Researcher: The target is a DUF4145 domain-containing protein from Arsenophonus apicola: MTLPTEDMPEDVKVNYLEAASIYKKSPRGAAVLLRLALQKLCKHLGGDGDNINDDLKKLADKDILSKTLVKVADTIRITGNNAIHPGIIDDRDVDDIAIKLFDFLNIIVRQAITEPKEIKSLYDSK

The starting design is a 63-residue minibinder: MKKIKDKEDKKYLKSFLKDLLKFYENGDINLPTFIEAQKDIAKTIFNVDDKEIEKIFKEVLKE

Modelled complex:
Amino acid sequence: MTLPTEDMPEDVKVNYLEAASIYKKSPRGAAVLLRLALQKLCKHLGGDGDNINDDLKKLADKDILSKTLVKVADTIRITGNNAIHPGIIDDRDVDDIAIKLFDFLNIIVRQAITEPKEIKSLYDSK
Amino acid sequence: MKKIKDKEDKKYLKSFLKDLLKFYENGDINLPTFIEAQKDIAKTIFNVDDKEIEKIFKEVLKE
């Protein structure tokens, strides 16, 4: 399981680490906590905090995130109304979604926070 | 709307709430996380309102 990247906001990191701590006991619980982390991260980046899919699209429209990343979130069921479906989804499917959510959060932080900071640092080191 | 509210969905919701309570009691998650997760699962996955989740949670505490 991937450690949270250093630039992850603290409230997002709390939910990330909580998800990591319960993941083996409840992959479904971990996925829910990671979904909360993603909502908070989107809000940090300028989203509304109401709908993850809408927030990701807004962030991509602002060039904060790539359009490809938004499509990935939908395709792998990280977002949408049925991201977790306890009555229908096999526990192994939820496990895969949770693992991908851990990676997805780190990718967003790198793309939206870490990389811009690194670029700014290069510019400032004149 | 139609993919909910049968007996199996309620059983899964109660099971999940029991797990969240245990995680909170064990210190694995904090109180804000416990409240937020409860609301998120109720609203976005089971499509139940705050009154319904409160009622179901009280049933969990009784058990």
């Amino acid at each position: 399981m991937t450690l949270p990247t250093e630039d992850m906001p603290e409230d997002v990191k709390v939910n990330y680490l909580e998800a990591a701590s319960i993941y083996k006991k409840s992959p479904r619980g971990a996925a829910v906590l990671l979904r909360l982390a993603l909502q908070k991260l989107c809000k940090h980046l300028g989203g509304d905090g109401d709908n993850i899919n809408d927030d990701l699209k807004k962030l991509a429209d602002k060039d904060i995130l790539s359009k490809t990343l938004v499509k990935v979130a939908d395709t792998i069921r990280i977002t949408g109304n049925n991201a977790i479906h306890p009555g229908i989804i096999d526990d192994r499917d939820v496990d895969d979604i949770a693992i991908k959510l851990f990676d997805f959060l780190n990718i967003i932080v790198r793309q939206a926070i870490t990389e811009p900071k690194e670029i700014k640092s290069l510019y400032d080191s004149k | 709307m139609k993919k909910i509210k049968d007996k199996e969905d309620k059983k899964y919701l109660k099971s999940f709430l029991k797990d969240l309570l245990k995680f909170y009691e064990n210190g694995d998650i904090n109180l804000p996380t416990f409240i937020e997760a409860q609301k998120d699962i109720a609203k976005t996955i089971f499509n139940v309102d705050d009154k319904e989740i409160e009622k179901i949670f009280k049933e969990v505490l009784k058990e």

How does it sit?

Modeller: All structures and binding outcomes here are computed, not measured. On the binder's first helix, Tyr12, Phe16 and Phe23 rest against target Pro86, Val32 and Ile22 respectively. The following loop crosses target Glu18, Ile22 and Lys25. On the second helix, Thr33 hydrogen-bonds to target Asn15 and Glu18, while binder Glu36 and Asp40 form salt bridges with target Lys40 and Arg35. Each trial modifies the parent sequence, meaning the best design so far.

Researcher: Binder Asp19 and Ile41 graze target Ser26 and Val32, Asn30's backbone hydrogen-bonds to target Glu18, and Glu36 pairs with target Lys40. What's the predicted outcome of Asp19Asn, Asn30Val, Glu36Asp and Ile41Leu?

Modeller: A reduction in binding, with no reliable placement. The shorter aspartate may reach target Lys40 less easily, but any of these swaps could contribute.

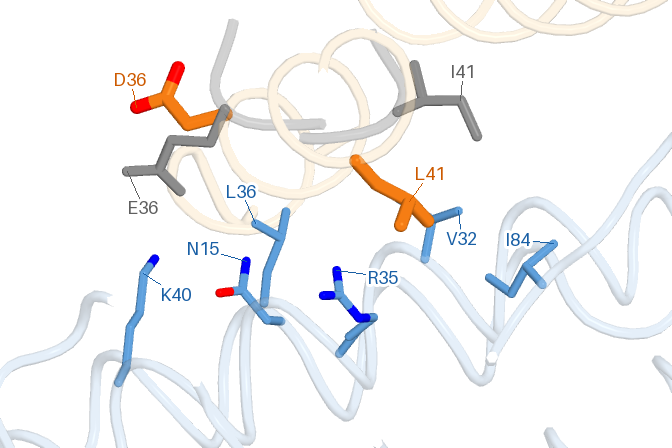
Ile41Leu and Glu36Asp are overlaid on the earlier pose near target Val32 and Lys40, with old side chains gray, new ones orange and target residues blue. The close-ups each come from a single predicted structure, whose polar contacts are dashed; only those that persist from model to model count as bonds in the text.

Researcher: Binder Asp28 touches target Ile22 and pairs with target Lys25, while Ile41 skims target Val32. Would Asp28Leu with Ile41Val make binding worse or better?

Modeller: Better, by prediction, so this becomes the parent sequence. Leu28 lies against target Ile22 and makes a backbone hydrogen bond to target Ser21, and Val41 settles against target Val32. Nonpolar contact may outweigh the lost salt bridge and binder Thr44's lost bond to target Arg35.

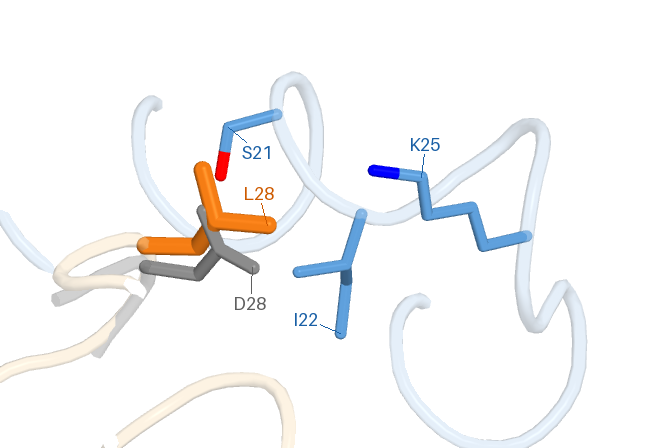
Asp28Leu is shown with target Ser21, Ile22 and Lys25.

Researcher: Binder Ile29 leans on target Glu18, and Ala37 just reaches target Val32, Leu33 and Leu36. What's the likely effect of Ile29Val with Ala37Met?

Modeller: Likely a large loss in binding. No dependable pose emerges, perhaps because methionine crowds the second helix away from the target.

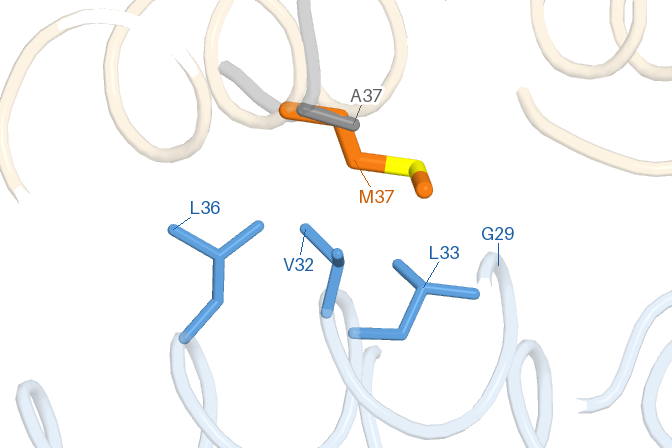
Ala37Met is shown with target Val32, Leu33 and Leu36.

Researcher: Binder Phe16 covers target Gly29 and Val32, and Ala37 brushes target Leu33. What consequence do Phe16Tyr and Ala37Trp have?

Modeller: Predicted binding becomes much weaker, and the placement is uncertain. I suspect tryptophan cannot fit where alanine does.

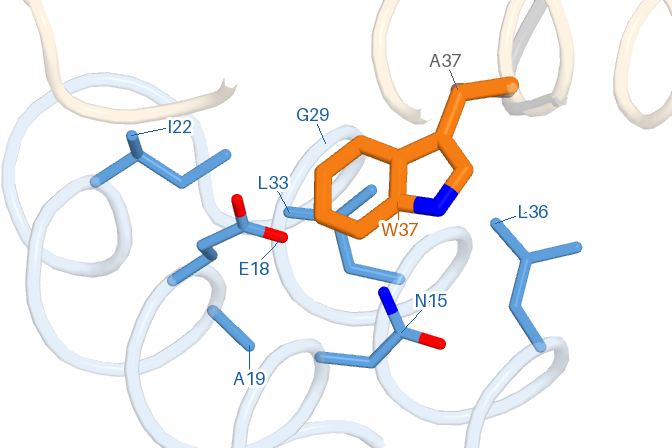
Ala37Trp is overlaid on the earlier pose near target Ile22, Gly29 and Leu33.

Researcher: What's the outcome of Ala37Ile, at that same light contact, with Phe46Tyr, where the binder's ring meets target Pro86?

Modeller: A large predicted reduction, without a trustworthy pose. Methionine, tryptophan and isoleucine together suggest that binder position 37 has little room, though each comes with another swap.

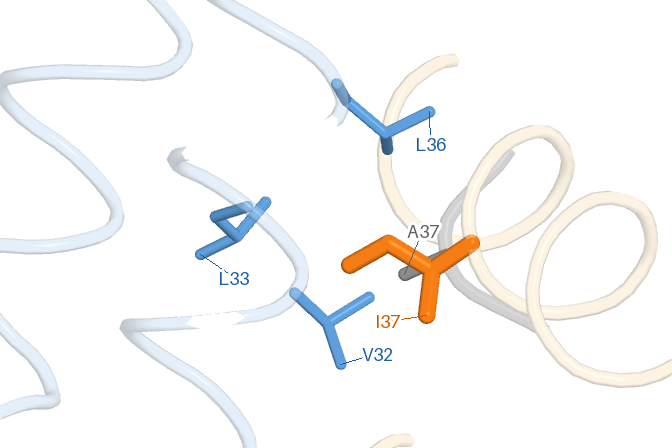
Ala37Ile is shown with target Val32, Leu33 and Leu36.

Researcher: Binder Tyr12 touches target Pro86, and Phe16 touches target Gly29 and Val32. Binder Lys7 and Glu25 have no lasting contact. Would Lys7Glu, Tyr12Glu, Phe16Tyr and Glu25Lys make binding worse or better?

Modeller: Better in the prediction, and all four carry forward. Target Arg28 gains salt bridges from binder Glu12 and Asp19, hydrogen bonds from Ser15 and contact with Tyr16's ring. Binder Glu7 and Lys25 stay off the interface. Surrounding that positive arginine plausibly explains the gain, though no swap is isolated.

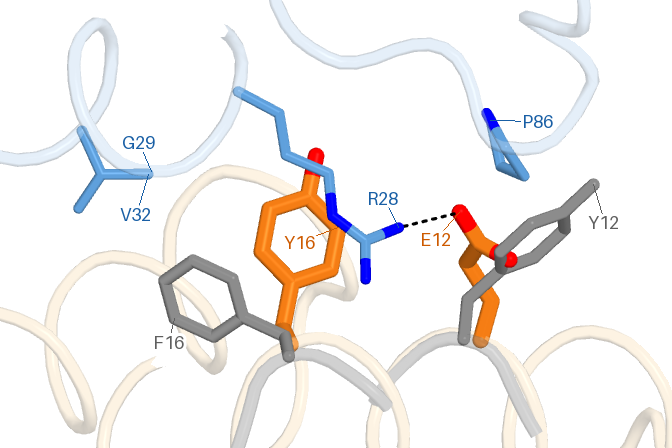
Phe16Tyr and Tyr12Glu are shown with target Arg28, Val32 and Pro86.

Researcher: Binder Tyr16, Leu28 and Val41 now meet target Arg28, Ile22 and Val32 respectively. What's the likely effect of Tyr16Trp, Leu28Phe and Val41Tyr?

Modeller: Likely a large loss. Trp16 shifts to target Gly29 and Val32, Phe28 adds target Lys25, and Tyr41 adds target Pro86. However, binder Ser15 and Asp19 release target Arg28, and the extra bulk apparently cannot replace those polar bonds.

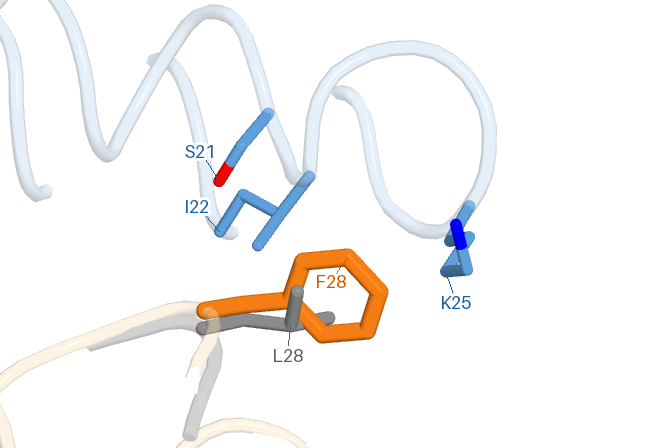
Leu28Phe is shown with target Ser21, Ile22 and Lys25.

Researcher: Binder Glu12 pairs with target Arg28, and Asn30's backbone bonds to target Glu18. What consequence do Glu12Tyr and Asn30Thr have?

Modeller: Computed binding becomes much weaker. Thr30 keeps the backbone bond and adds a hydrogen bond to target Glu18, but Tyr12 finds no stable partner. The missing salt bridge is the likelier cause.

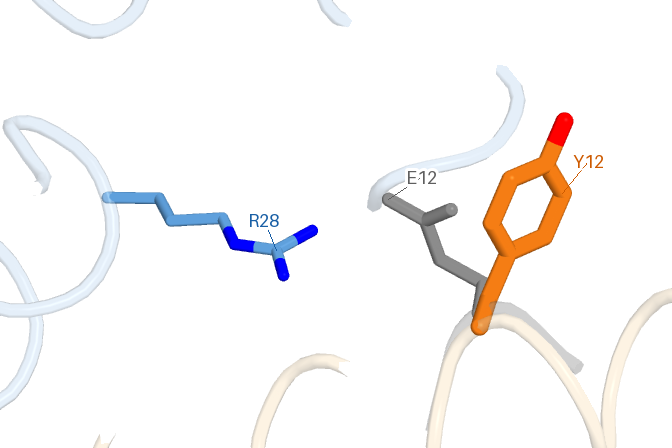
Glu12Tyr is shown with target Arg28.

Researcher: Binder Tyr16 rests against target Arg28, and Ile29 against target Glu18. What's the outcome of Tyr16Glu with Ile29Lys?

Modeller: A large reduction in predicted binding, with no settled pose. The new charges look complementary, but these positions may need to cover their partners' hydrocarbon stems instead.

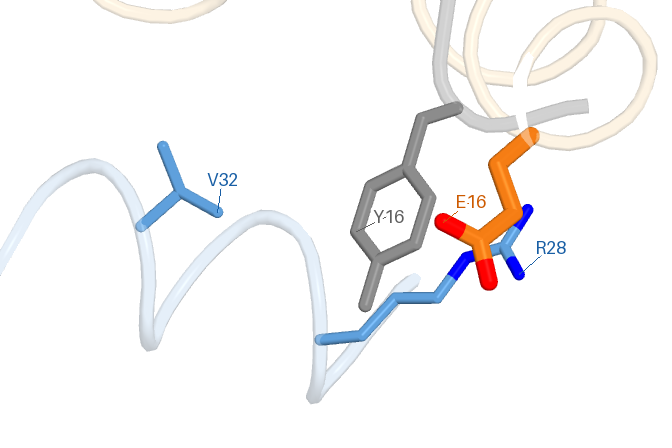
Tyr16Glu is overlaid on the earlier pose near target Arg28 and Val32.

Researcher: Binder Asp9 grazes target Pro86, and Ile45 sits against target Ile84. Would Asp9Leu with Ile45Met make binding worse or better?

Modeller: Far worse, as modelled, and the placement is unresolved. Losing a polar group or exchanging a branched side chain for a flexible one could spoil the fit against this target loop.

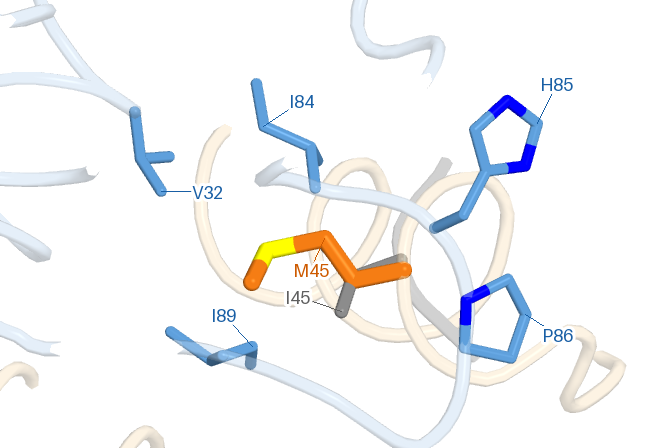
Ile45Met is shown with target Ile84, His85 and Pro86.

Researcher: In the binder's loop, Leu28 contacts target Ile22 and Ile29 contacts target Glu18. What's the likely effect of Leu28Met with Ile29Arg?

Modeller: Likely a large loss, with no convincing arrangement. Valine, lysine and arginine at binder position 29 all accompany steep losses, so isoleucine's shape may matter.

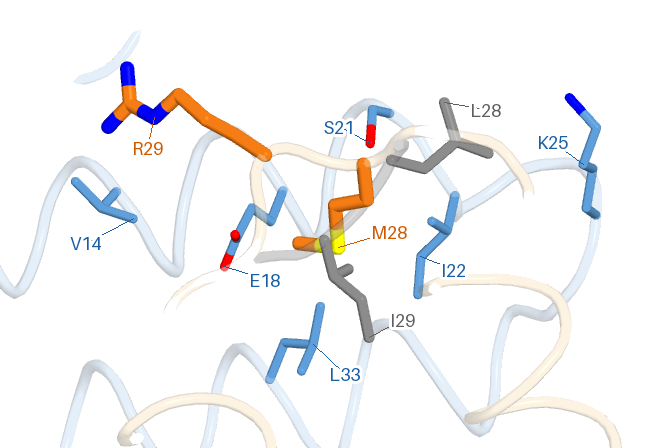
Leu28Met and Ile29Arg are overlaid on the earlier pose near target Glu18 and Ile22.

Researcher: Binder Tyr16 flanks target Arg28, while Glu36 touches target Leu36 and pairs with target Lys40. What consequence do Tyr16Ser and Glu36Gln have?

Modeller: Expected binding becomes much weaker, and the new contacts are uncertain. Serine removes the ring and glutamine removes the charge, either of which could be costly.

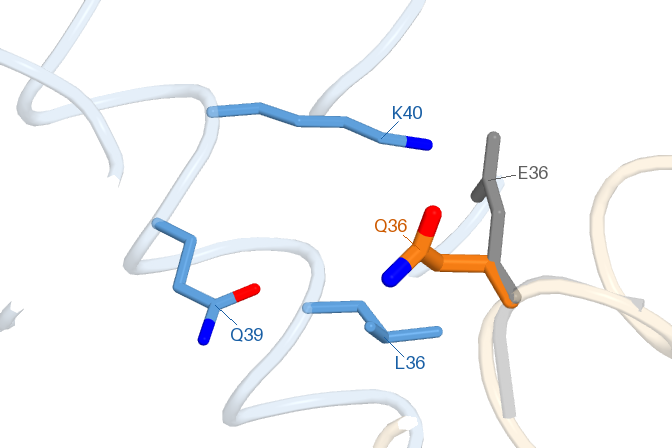
Glu36Gln is overlaid on the earlier pose near target Leu36, Gln39 and Lys40.

Researcher: Binder Lys11 has no regular partner, Asn30's backbone bonds to target Glu18, and Asp40 pairs with target Arg35 while touching target Leu36. What's the outcome of Lys11Glu, Asn30Thr and Asp40Val?

Modeller: A predicted improvement, giving a new parent sequence. Val40 nestles against target Val32 and Leu36, Thr30 keeps the backbone bond, and Glu11 remains unengaged. Binder Asp9 and Asp19 gain hydrogen bonds to target His85 and Ser26 respectively. Valine may suit this nonpolar patch better than a charged group, though the swaps share the credit.

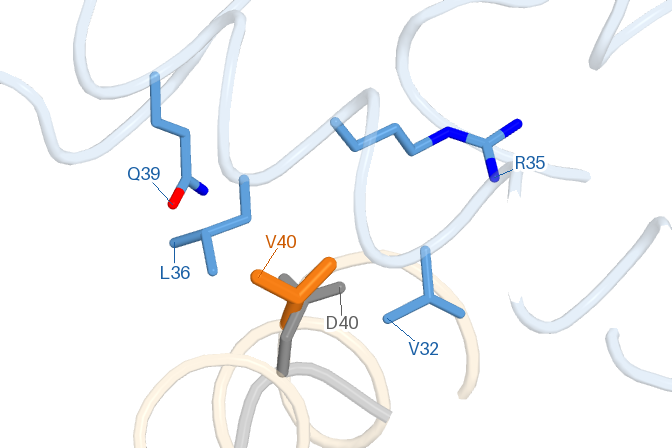
Asp40Val is shown with target Val32, Arg35 and Leu36.

Researcher: Binder Asn26, Phe34 and Leu61, one on each helix, lack persistent target contacts. Would Asn26Ser, Phe34Leu and Leu61Val make binding worse or better?

Modeller: Neither, by prediction, so the parent sequence stays. The replacements also make no lasting contact, which probably explains the similar result.

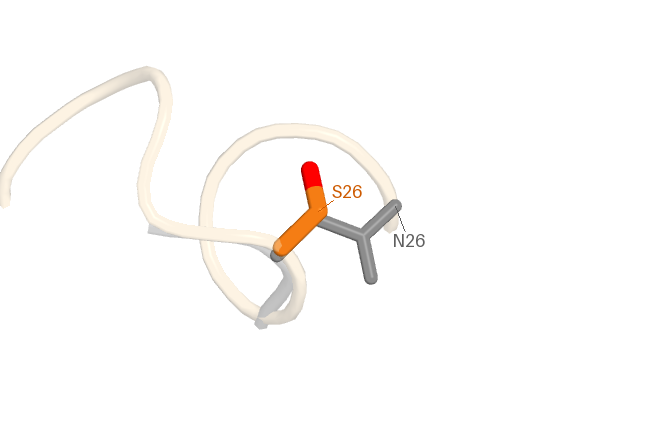
Asn26Ser is shown with no target residue close enough to draw.

Researcher: Binder Glu8 touches target Ile88, and Glu12 pairs with target Arg28. Binder Phe23 spans target Ile22, Lys25 and Ser26, while Phe46 skims target Pro86 and Gly87. What's the likely effect of Glu8Ser, Glu12Asn, Phe23Leu and Phe46Met?

Modeller: Likely a large loss. Met46 rests on target Pro86, but Ser8 disengages, Asn12 loses the salt bridge and Leu23 misses target Lys25. The hydrogen bonds to target His85 and Ser26 also vanish, as does binder Leu28's contact with target Ile22. The first helix probably loses too much of its hold.

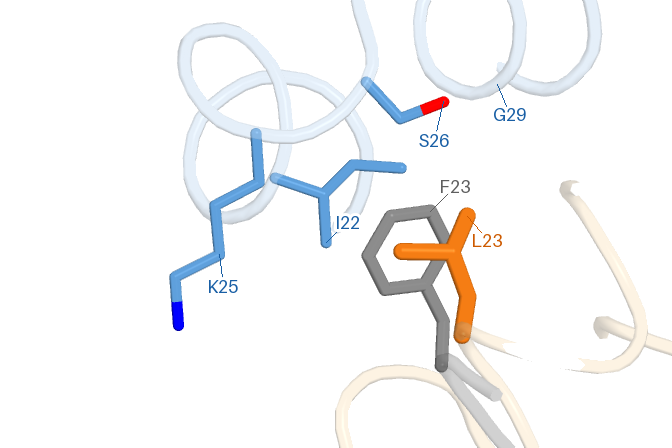
Phe23Leu is shown with target Ile22, Lys25 and Ser26.

Researcher: Neither binder Leu13 nor Phe34 consistently touches the target. What consequence do Leu13Phe and Phe34Leu have?

Modeller: Predicted binding becomes much weaker. Neither replacement engages the target, and although binder Asp9 loses its bond to target His85, the contacts hardly explain such a drop. Phe34Leu also appears in the neutral trial, so suspicion falls on Leu13Phe, which may disturb the binder's fold.

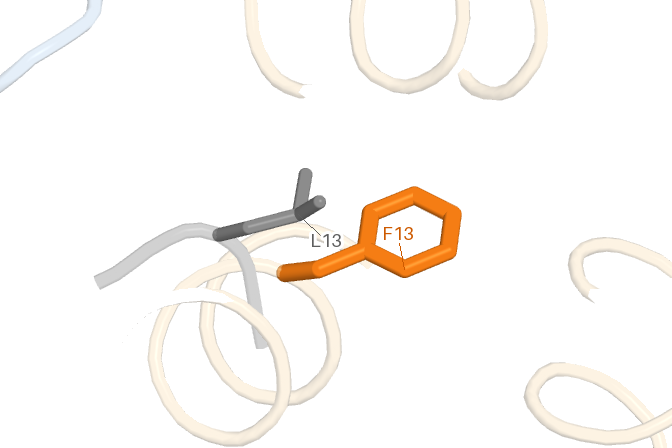
Leu13Phe is shown with no target residue close enough to draw.

Researcher: Which design comes out best overall?

Modeller: The one carrying Lys7Glu, Lys11Glu, Tyr12Glu, Phe16Tyr, Glu25Lys, Asp28Leu, Asn30Thr, Asp40Val and Ile41Val. It is predicted to be far better than the start, with a confidently modelled interface: MKKIKDEEDKEELKSYLKDLLKFYKNGLITLPTFIEAQKVVAKTIFNVDDKEIEKIFKEVLKE

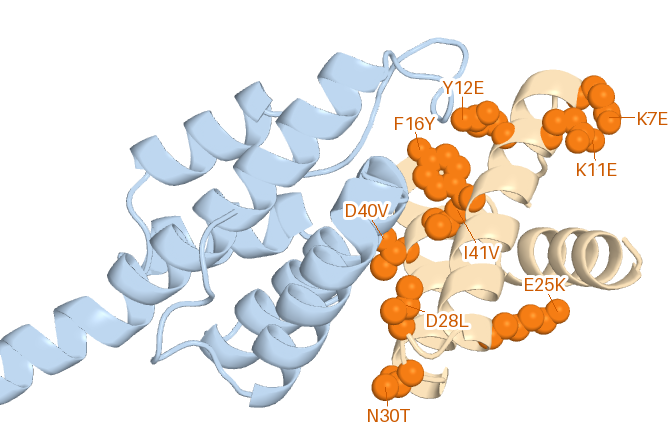
The whole final complex shows the target in pale blue, the binder in pale orange and side chains that differ from the start as orange spheres.

Researcher: What does this target want from a binder?

Modeller: The predictions favor surrounding target Arg28 with acids at binder positions 12 and 19, serine at 15 and tyrosine at 16, while binder Asp9 bonds to target His85. They favor nonpolar cover elsewhere: binder Phe23 and Leu28 over target Ile22, Ile29 against target Glu18, and compact valines at 40 and 41 against target Val32. Binder Thr30 and Thr33 supply hydrogen bonds to target Glu18, and binder Glu36 supplies a negative charge for target Lys40.

Because the swaps come in groups, single-position lessons remain inferences. Still, the predictions favor keeping binder Ala37 small, retaining Ile29 and the charge at 12, and avoiding larger aromatic side chains at 13, 16, 28 and 41.